# Single edits to a minibinder against a Micromonosporaceae response regulator

The target was a response regulator transcription factor from Micromonosporaceae.

Target sequence: MLTALQHEIVRMLARGASDRHIAHRLGLGLRTVQRHVSTIMQLLRVQSRFEAGVAVTRAGLLEELDAGARRSTDPTPDRPGGSGATT

Starting binder: SGELSKFLKNFFKLVKKDPDFAEKALRHNEILEELRKTPDDPEKQKELNKEKSEIQKWMAKKYGMKLEKKPDGTVDIVFENYKHPLLQ

The predicted pose of the binder on its target:
Amino acid sequence: MLTALQHEIVRMLARGASDRHIAHRLGLGLRTVQRHVSTIMQLLRVQSRFEAGVAVTRAGLLEELDAGARRSTDPTPDRPGGSGATT
Amino acid sequence: SGELSKFLKNFFKLVKKDPDFAEKALRHNEILEELRKTPDDPEKQKELNKEKSEIQKWMAKKYGMKLEKKPDGTVDIVFENYKHPLLQ
């Protein structure tokens, strides 16, 4: 549901990062970060700060379980094994 | 979104420190989703709101969180004191 970039934004929000700090850290425009945050909240269907905290918790927990096996920081769909490994 | 970021920082501290908080927080959102899906089931509504209230009381008692009721009937649970001893 969330992209790898959006999961990273969620992690920084959970550490108390401002949108400006997130923009600086990720090399994004402030408006782009704000749009991602808004999109994240819409995807998570939250109407309150508490709901956002729970939804972020669920997203963060899923990412931690997966990130232990993979470092998916780029949503690039380059799959070396899938894209011509037999050719 | 400074207010949201500050809330989330402290929220995540509790999630990491207290598995019961994490479980109750997750359940609270499930209840909200269920309430939205069952507007025409008054017995389900009553049951869900009772459980929601119990969670809110637990959080208020343990962490000094307070209820903020919005005009549309939804409830936010917020930190009254970010320096609360158990948040440290």

All structures and changes in binding described here were computed, and none was measured.

## H28L

The H28L variant was predicted to bind far worse than the starting design. His28, in the binder's second helix, had packed against the target's Phe50, but with leucine the complex could not be modelled reliably. The flat, polar imidazole ring may have fitted beside that aromatic side chain in a way a branched aliphatic group could not.

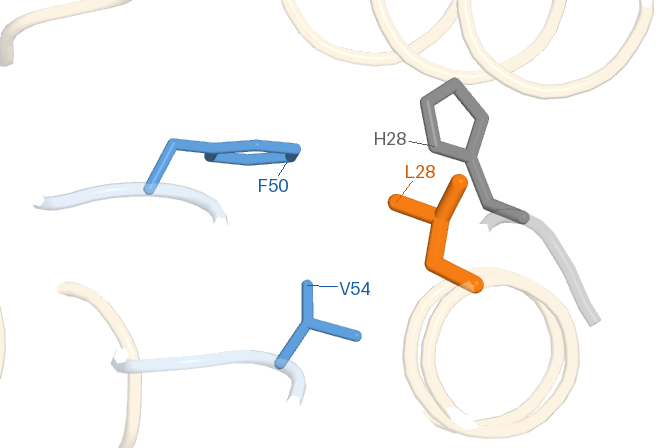
H28L near target Phe50 and Val54, with the old side chain gray, the new one orange and the target's residues blue. Here and below, any dashes link polar atoms that lie close in one sampled model; the description keeps to bonds found in a majority of the models.

## L8E

With L8E, the modelled interaction got weaker. Leu8, in the binder's first helix, had rested on the target's Leu13, whereas glutamate found no stable partner. The binder shifted, and its Glu3, Leu4 and Phe7 lost contacts with target Arg49. A charge was probably poorly accommodated on this nonpolar patch.

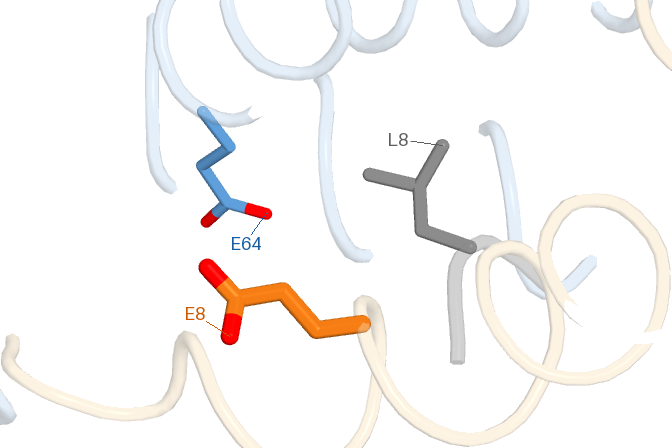
L8E and target Glu64, with the old binder laid onto the new pose.

## S5T

S5T was predicted to be harmless but brought no advantage. Ser5, in the binder's first helix, had only grazed target Leu13, Gly16, Ala17 and Ser18. Threonine packed against target Ser18 and Asp19, and binder Lys16 gained a hydrogen bond to the backbone of target Arg15. The added contacts did not translate into a predicted gain, so the starting design remained the current lead.

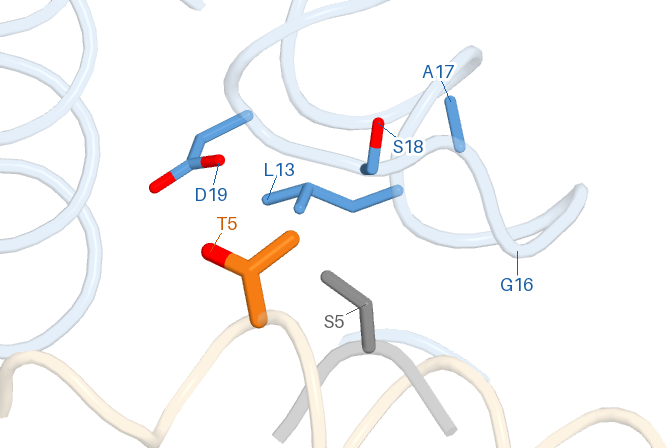
S5T beside target Leu13, Gly16, Ala17, Ser18 and Asp19.

## K9M

The predicted effect of K9M was neutral, and the edit was not kept. Both lysine and methionine at this first-helix position lay against the target's Gly16. The contact therefore seemed to need only a long, flexible side chain, with little contribution from lysine's charge.

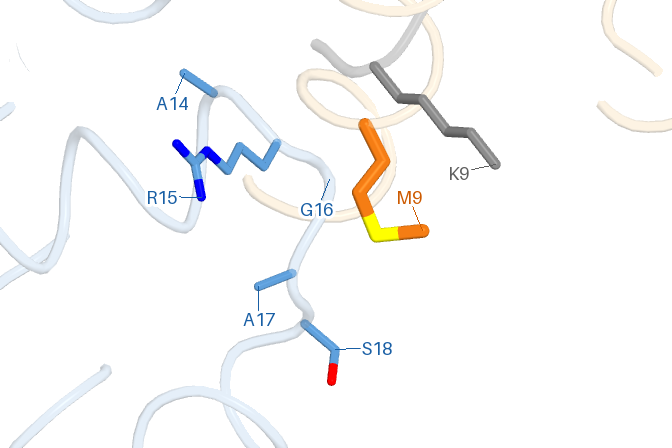
K9M beside the target stretch from Ala14 to Ser18.

## I77L

I77L was predicted to be tolerated, with binding essentially unchanged. In the binder's second strand, leucine packed on the target's Phe50 as isoleucine had. Hydrophobic bulk apparently mattered more here than where the side chain branched. The current lead kept Ile77.

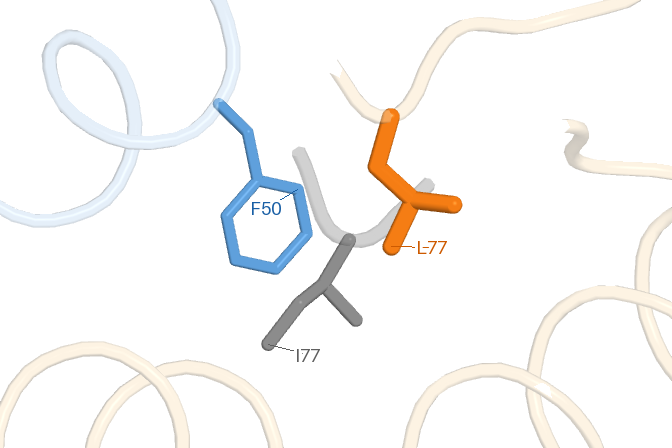
I77L next to target Phe50.

## V78W

V78W was predicted to be highly damaging. Val78, also in the binder's second strand, had made only marginal contact with the target's Arg49, and the tryptophan variant yielded no trustworthy pose. So light a contact did not explain the loss, although the large indole may have disturbed the strand or its surroundings.

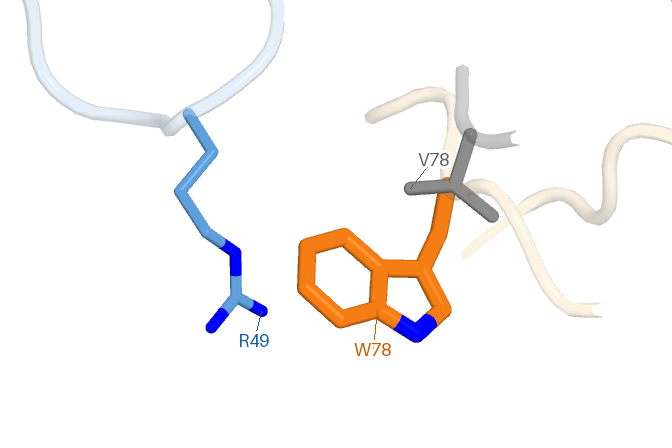
V78W near target Arg49.

## L8I

The L8I variant was predicted to bind worse. Isoleucine preserved the leucine's contact with target Leu13 and also reached target Val56, but binder Phe12 lost its own packing on Val56. Together with L8E, this suggested that position 8 depended on shape as well as hydrophobicity. Branching close to the backbone may have fitted less well between helix and target.

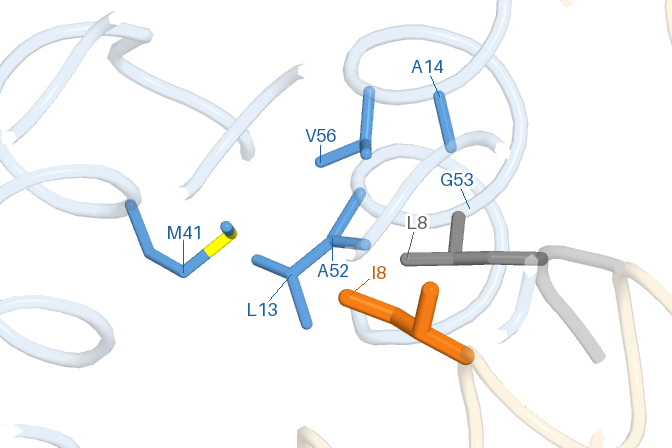
L8I among target Leu13, Ala14, Met41, Ala52, Gly53 and Val56.

## N29Q

N29Q had a positive predicted effect, and this variant became the current lead. Asn29, in the binder's second helix, had packed on target Glu51 and Val54 and hydrogen-bonded to the Glu51 backbone. Glutamine gave up that bond but kept the packing and extended it to target Arg58.

Elsewhere, binder Ser5 settled against target Leu13, and binder Phe12 and Lys16 against target Leu62. The extra methylene plausibly let the side chain cover more of the target helix, though these more distant adjustments may also have contributed.

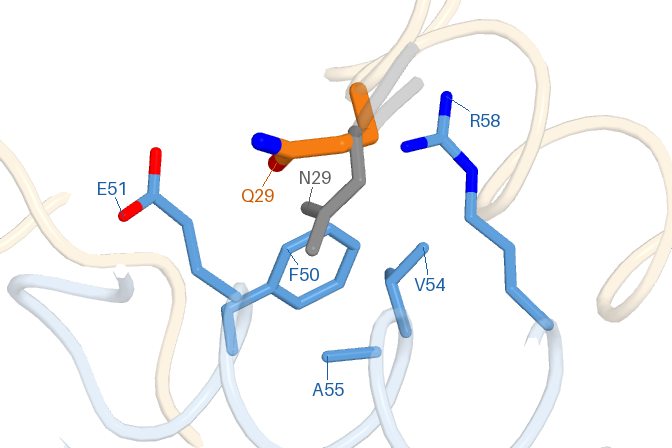
N29Q beside target Phe50, Glu51, Val54, Ala55 and Arg58.

## E33D

E33D, made on the lead carrying Gln29, was predicted to be harmful. Glu33, in the binder's second helix, had formed a salt bridge with the target's Arg58, which aspartate scarcely reached. Binder Phe12 gained contact with target Leu13, while binder Ser5 lost its hold on target Leu13, Gly16 and Ala17. Since the charge was unchanged, the shorter side chain was the likely cause.

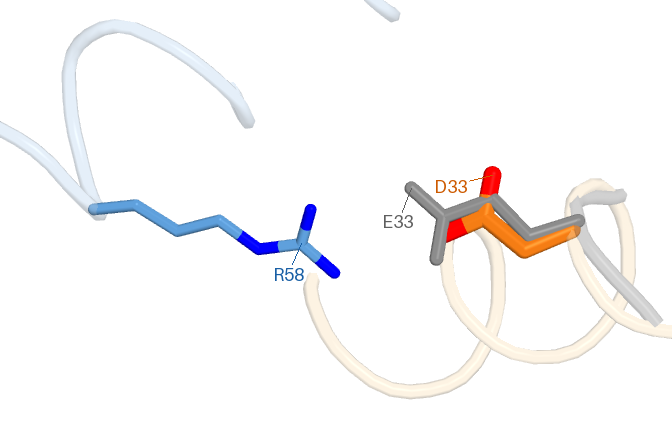
E33D and target Arg58, with the old binder laid onto the new pose.

## D76Y

The predicted effect of D76Y was strongly negative. Asp76, in the binder's second strand, had packed on target Ser48 and Arg49, formed a salt bridge with Arg49, and hydrogen-bonded to the backbone of Arg49 and Phe50. With tyrosine, no dependable binding arrangement emerged.

A small carboxylate is well suited to accepting hydrogen bonds from exposed backbone amides at the start of a helix, which is where these target residues lay. A bulky, neutral ring presumably could neither do this nor pair with the arginine's charge.

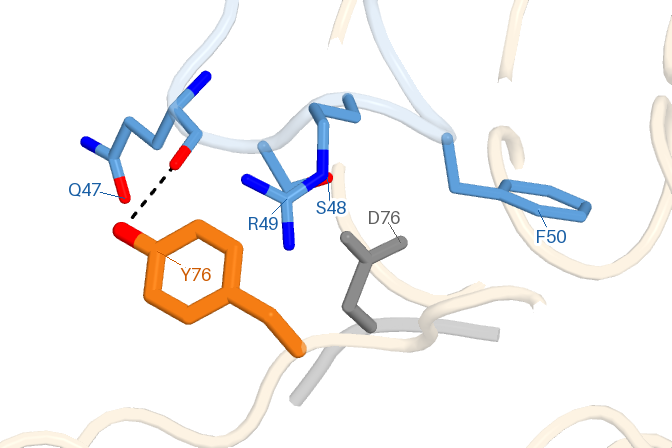
D76Y beside target Gln47, Ser48, Arg49 and Phe50.

## E68P

E68P made the modelled interaction much weaker. Glu68, in the binder's first strand, had formed a salt bridge with the target's Arg49, and proline made no lasting contact with the target. Binder Leu8 gained packing on target Leu13, but binder Ser5 and Lys9 lost contacts around target Leu13 to Gly16. Proline removed both the charge and a backbone hydrogen-bond donor, so a distorted strand may have compounded the lost ion pair.

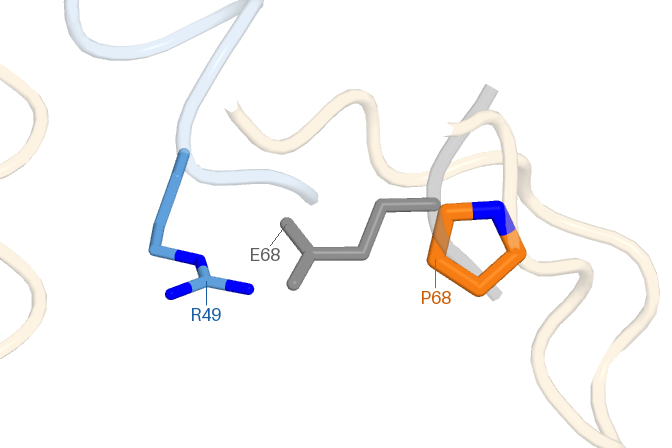
E68P near target Arg49.

## V78W on the N29Q background

Repeated on the current lead, V78W was again predicted to bind far worse. This time a pose was obtained, with tryptophan packed on the target's Arg49, which valine had only brushed. Binder Leu8 moved from target Ala52 to Leu13, binder Ser5 left target Gly16, and binder Lys16 left target Leu62. The two results suggested that added bulk here unsettled the binder, even when it made a new contact.

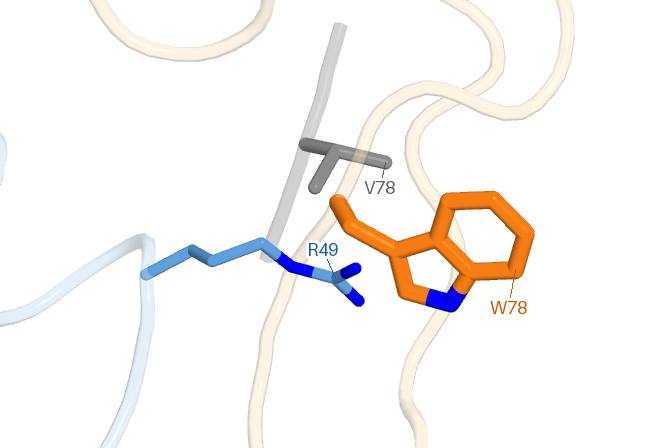
V78W next to target Arg49.

## F7Y

With F7Y, the binder was predicted to bind worse than the current lead. Phe7, in its first helix, had packed on target Arg49 and Phe50. Tyrosine kept both contacts and added a hydrogen bond to the Phe50 backbone. Binder Ser5, however, exchanged its contacts with target Leu13, Gly16 and Ala17 for a hydrogen bond to target Asp19. Accommodating the hydroxyl may have displaced the helix at a cost the new bonds did not repay.

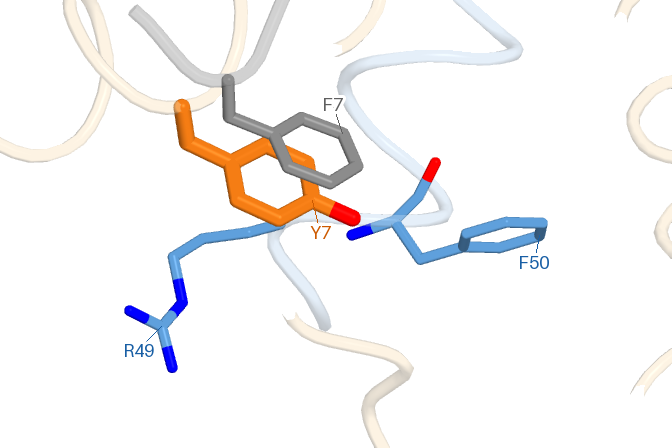
F7Y against target Arg49 and Phe50.

## E68Y

E68Y was predicted to be severely harmful. The salt bridge from the binder's first strand to target Arg49 disappeared, and tyrosine formed no consistent contact in its place. Binder Ser5 lost target Leu13 and Gly16, binder Leu8 gained Leu13, and binder Phe12 traded target Leu62 for Thr57. Tyrosine, unlike proline, is usually comfortable in a strand, so the missing negative charge was the simplest explanation for both results at position 68.

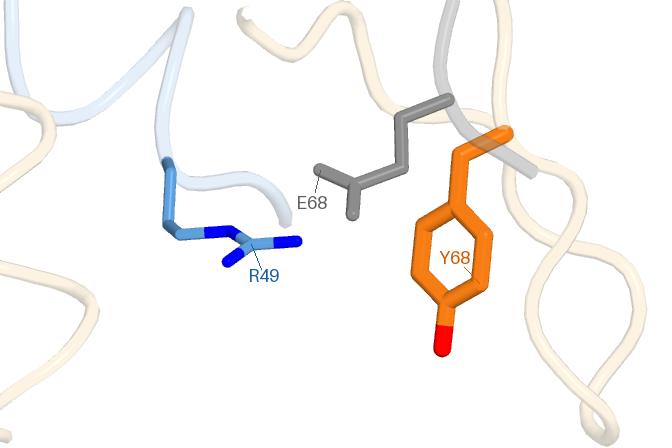
E68Y near target Arg49.

## L8D

The L8D variant was predicted to bind much worse. In the current lead, binder Leu8 packed on the target's Ala52, and with aspartate the binder's placement became uncertain. As with glutamate earlier, the likely penalty was losing a hydrophobic contact while bringing a carboxylate onto a nonpolar surface.

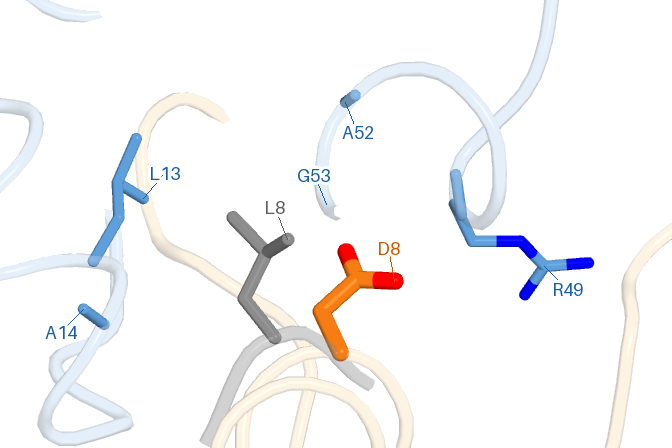
L8D near target Leu13, Ala14, Arg49, Ala52 and Gly53, with the variant laid onto the earlier design's pose.

## F12L

F12L was predicted to be advantageous, and it joined N29Q in the current lead. Phe12, in the binder's first helix, had packed on target Ala14, Gly53, Val56 and Leu62. Leucine kept only Ala14 and Val56, while binder Leu8 regained target Leu13. Binder Lys16 lost its packing on target Leu62 and its salt bridge with target Asp66, and binder Leu26 left target Arg58.

These mostly lost contacts did not account for the gain. One possibility was that the smaller side chain let the helix sit more comfortably on the target.

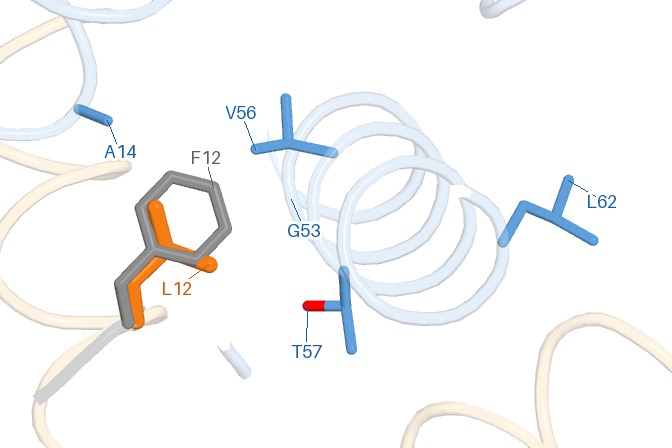
F12L among target Ala14, Gly53, Val56, Thr57 and Leu62.

## S5G

With S5G, the modelled interaction got stronger, and the edit was carried forward. Binder Ser5 had packed on target Leu13 and Gly16 and hydrogen-bonded to the backbone of target Ala17. Glycine only skimmed these residues, but the backbone of binder Gly2 gained a hydrogen bond to target Asp19.

Removing the side chain may have freed the binder's N-terminus to approach the target. Threonine had been neutral here in the starting design, so the position seemed permissive, with no particular need for serine.

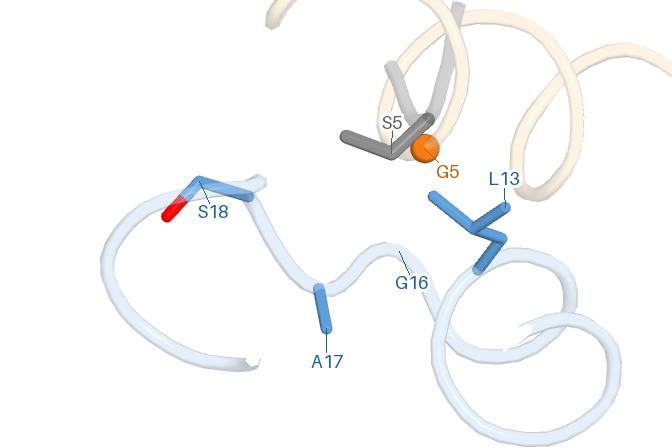
S5G beside target Leu13, Gly16, Ala17 and Ser18.

## The resulting design

The best design combined N29Q, F12L and S5G. It was predicted to bind far better than the starting binder, and its interface was modelled with confidence.

Final binder: SGELGKFLKNFLKLVKKDPDFAEKALRHQEILEELRKTPDDPEKQKELNKEKSEIQKWMAKKYGMKLEKKPDGTVDIVFENYKHPLLQ

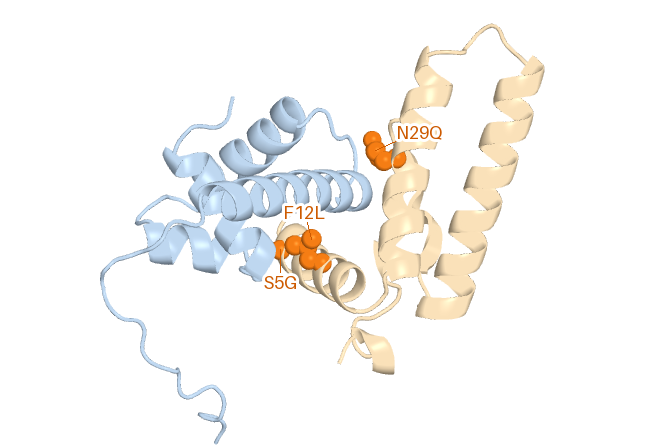
The final complex, with the target pale blue, the binder pale orange and side chains that differ from the start shown as orange spheres.

## What the predictions favor against this target

The predictions favor acidic side chains around the target's Arg49, supplied by binder Glu3, Glu68 and Asp76, with Asp76 also engaging the target backbone. They also favor a largely hydrophobic enclosure for target Phe50, formed by binder Phe7, Phe11, Ala25, His28, Met59, Met65 and Ile77. Within it, histidine was preferred to leucine at position 28, while isoleucine and leucine served equally at 77.

Along the binder's first helix, the models favor leucine at positions 8 and 12, facing target Leu13, Ala14, Ala52 and Val56, and glycine at 5. Position 9 accepted lysine or methionine. In the second helix, reach appeared to matter: Gln29 and Glu33 both extended to target Arg58. Binder Arg36 paired with target Glu51 but, like several other contact residues, was never varied.

The predictions argue against a negative charge or isoleucine at binder position 8, a hydroxyl on Phe7, a shorter acid at 33, loss of the acids at 68 and 76, and tryptophan at 78. Added contacts alone were a poor guide, and the modelled gains came from modest changes in side-chain size that left the arrangement around target Arg49 and Phe50 intact.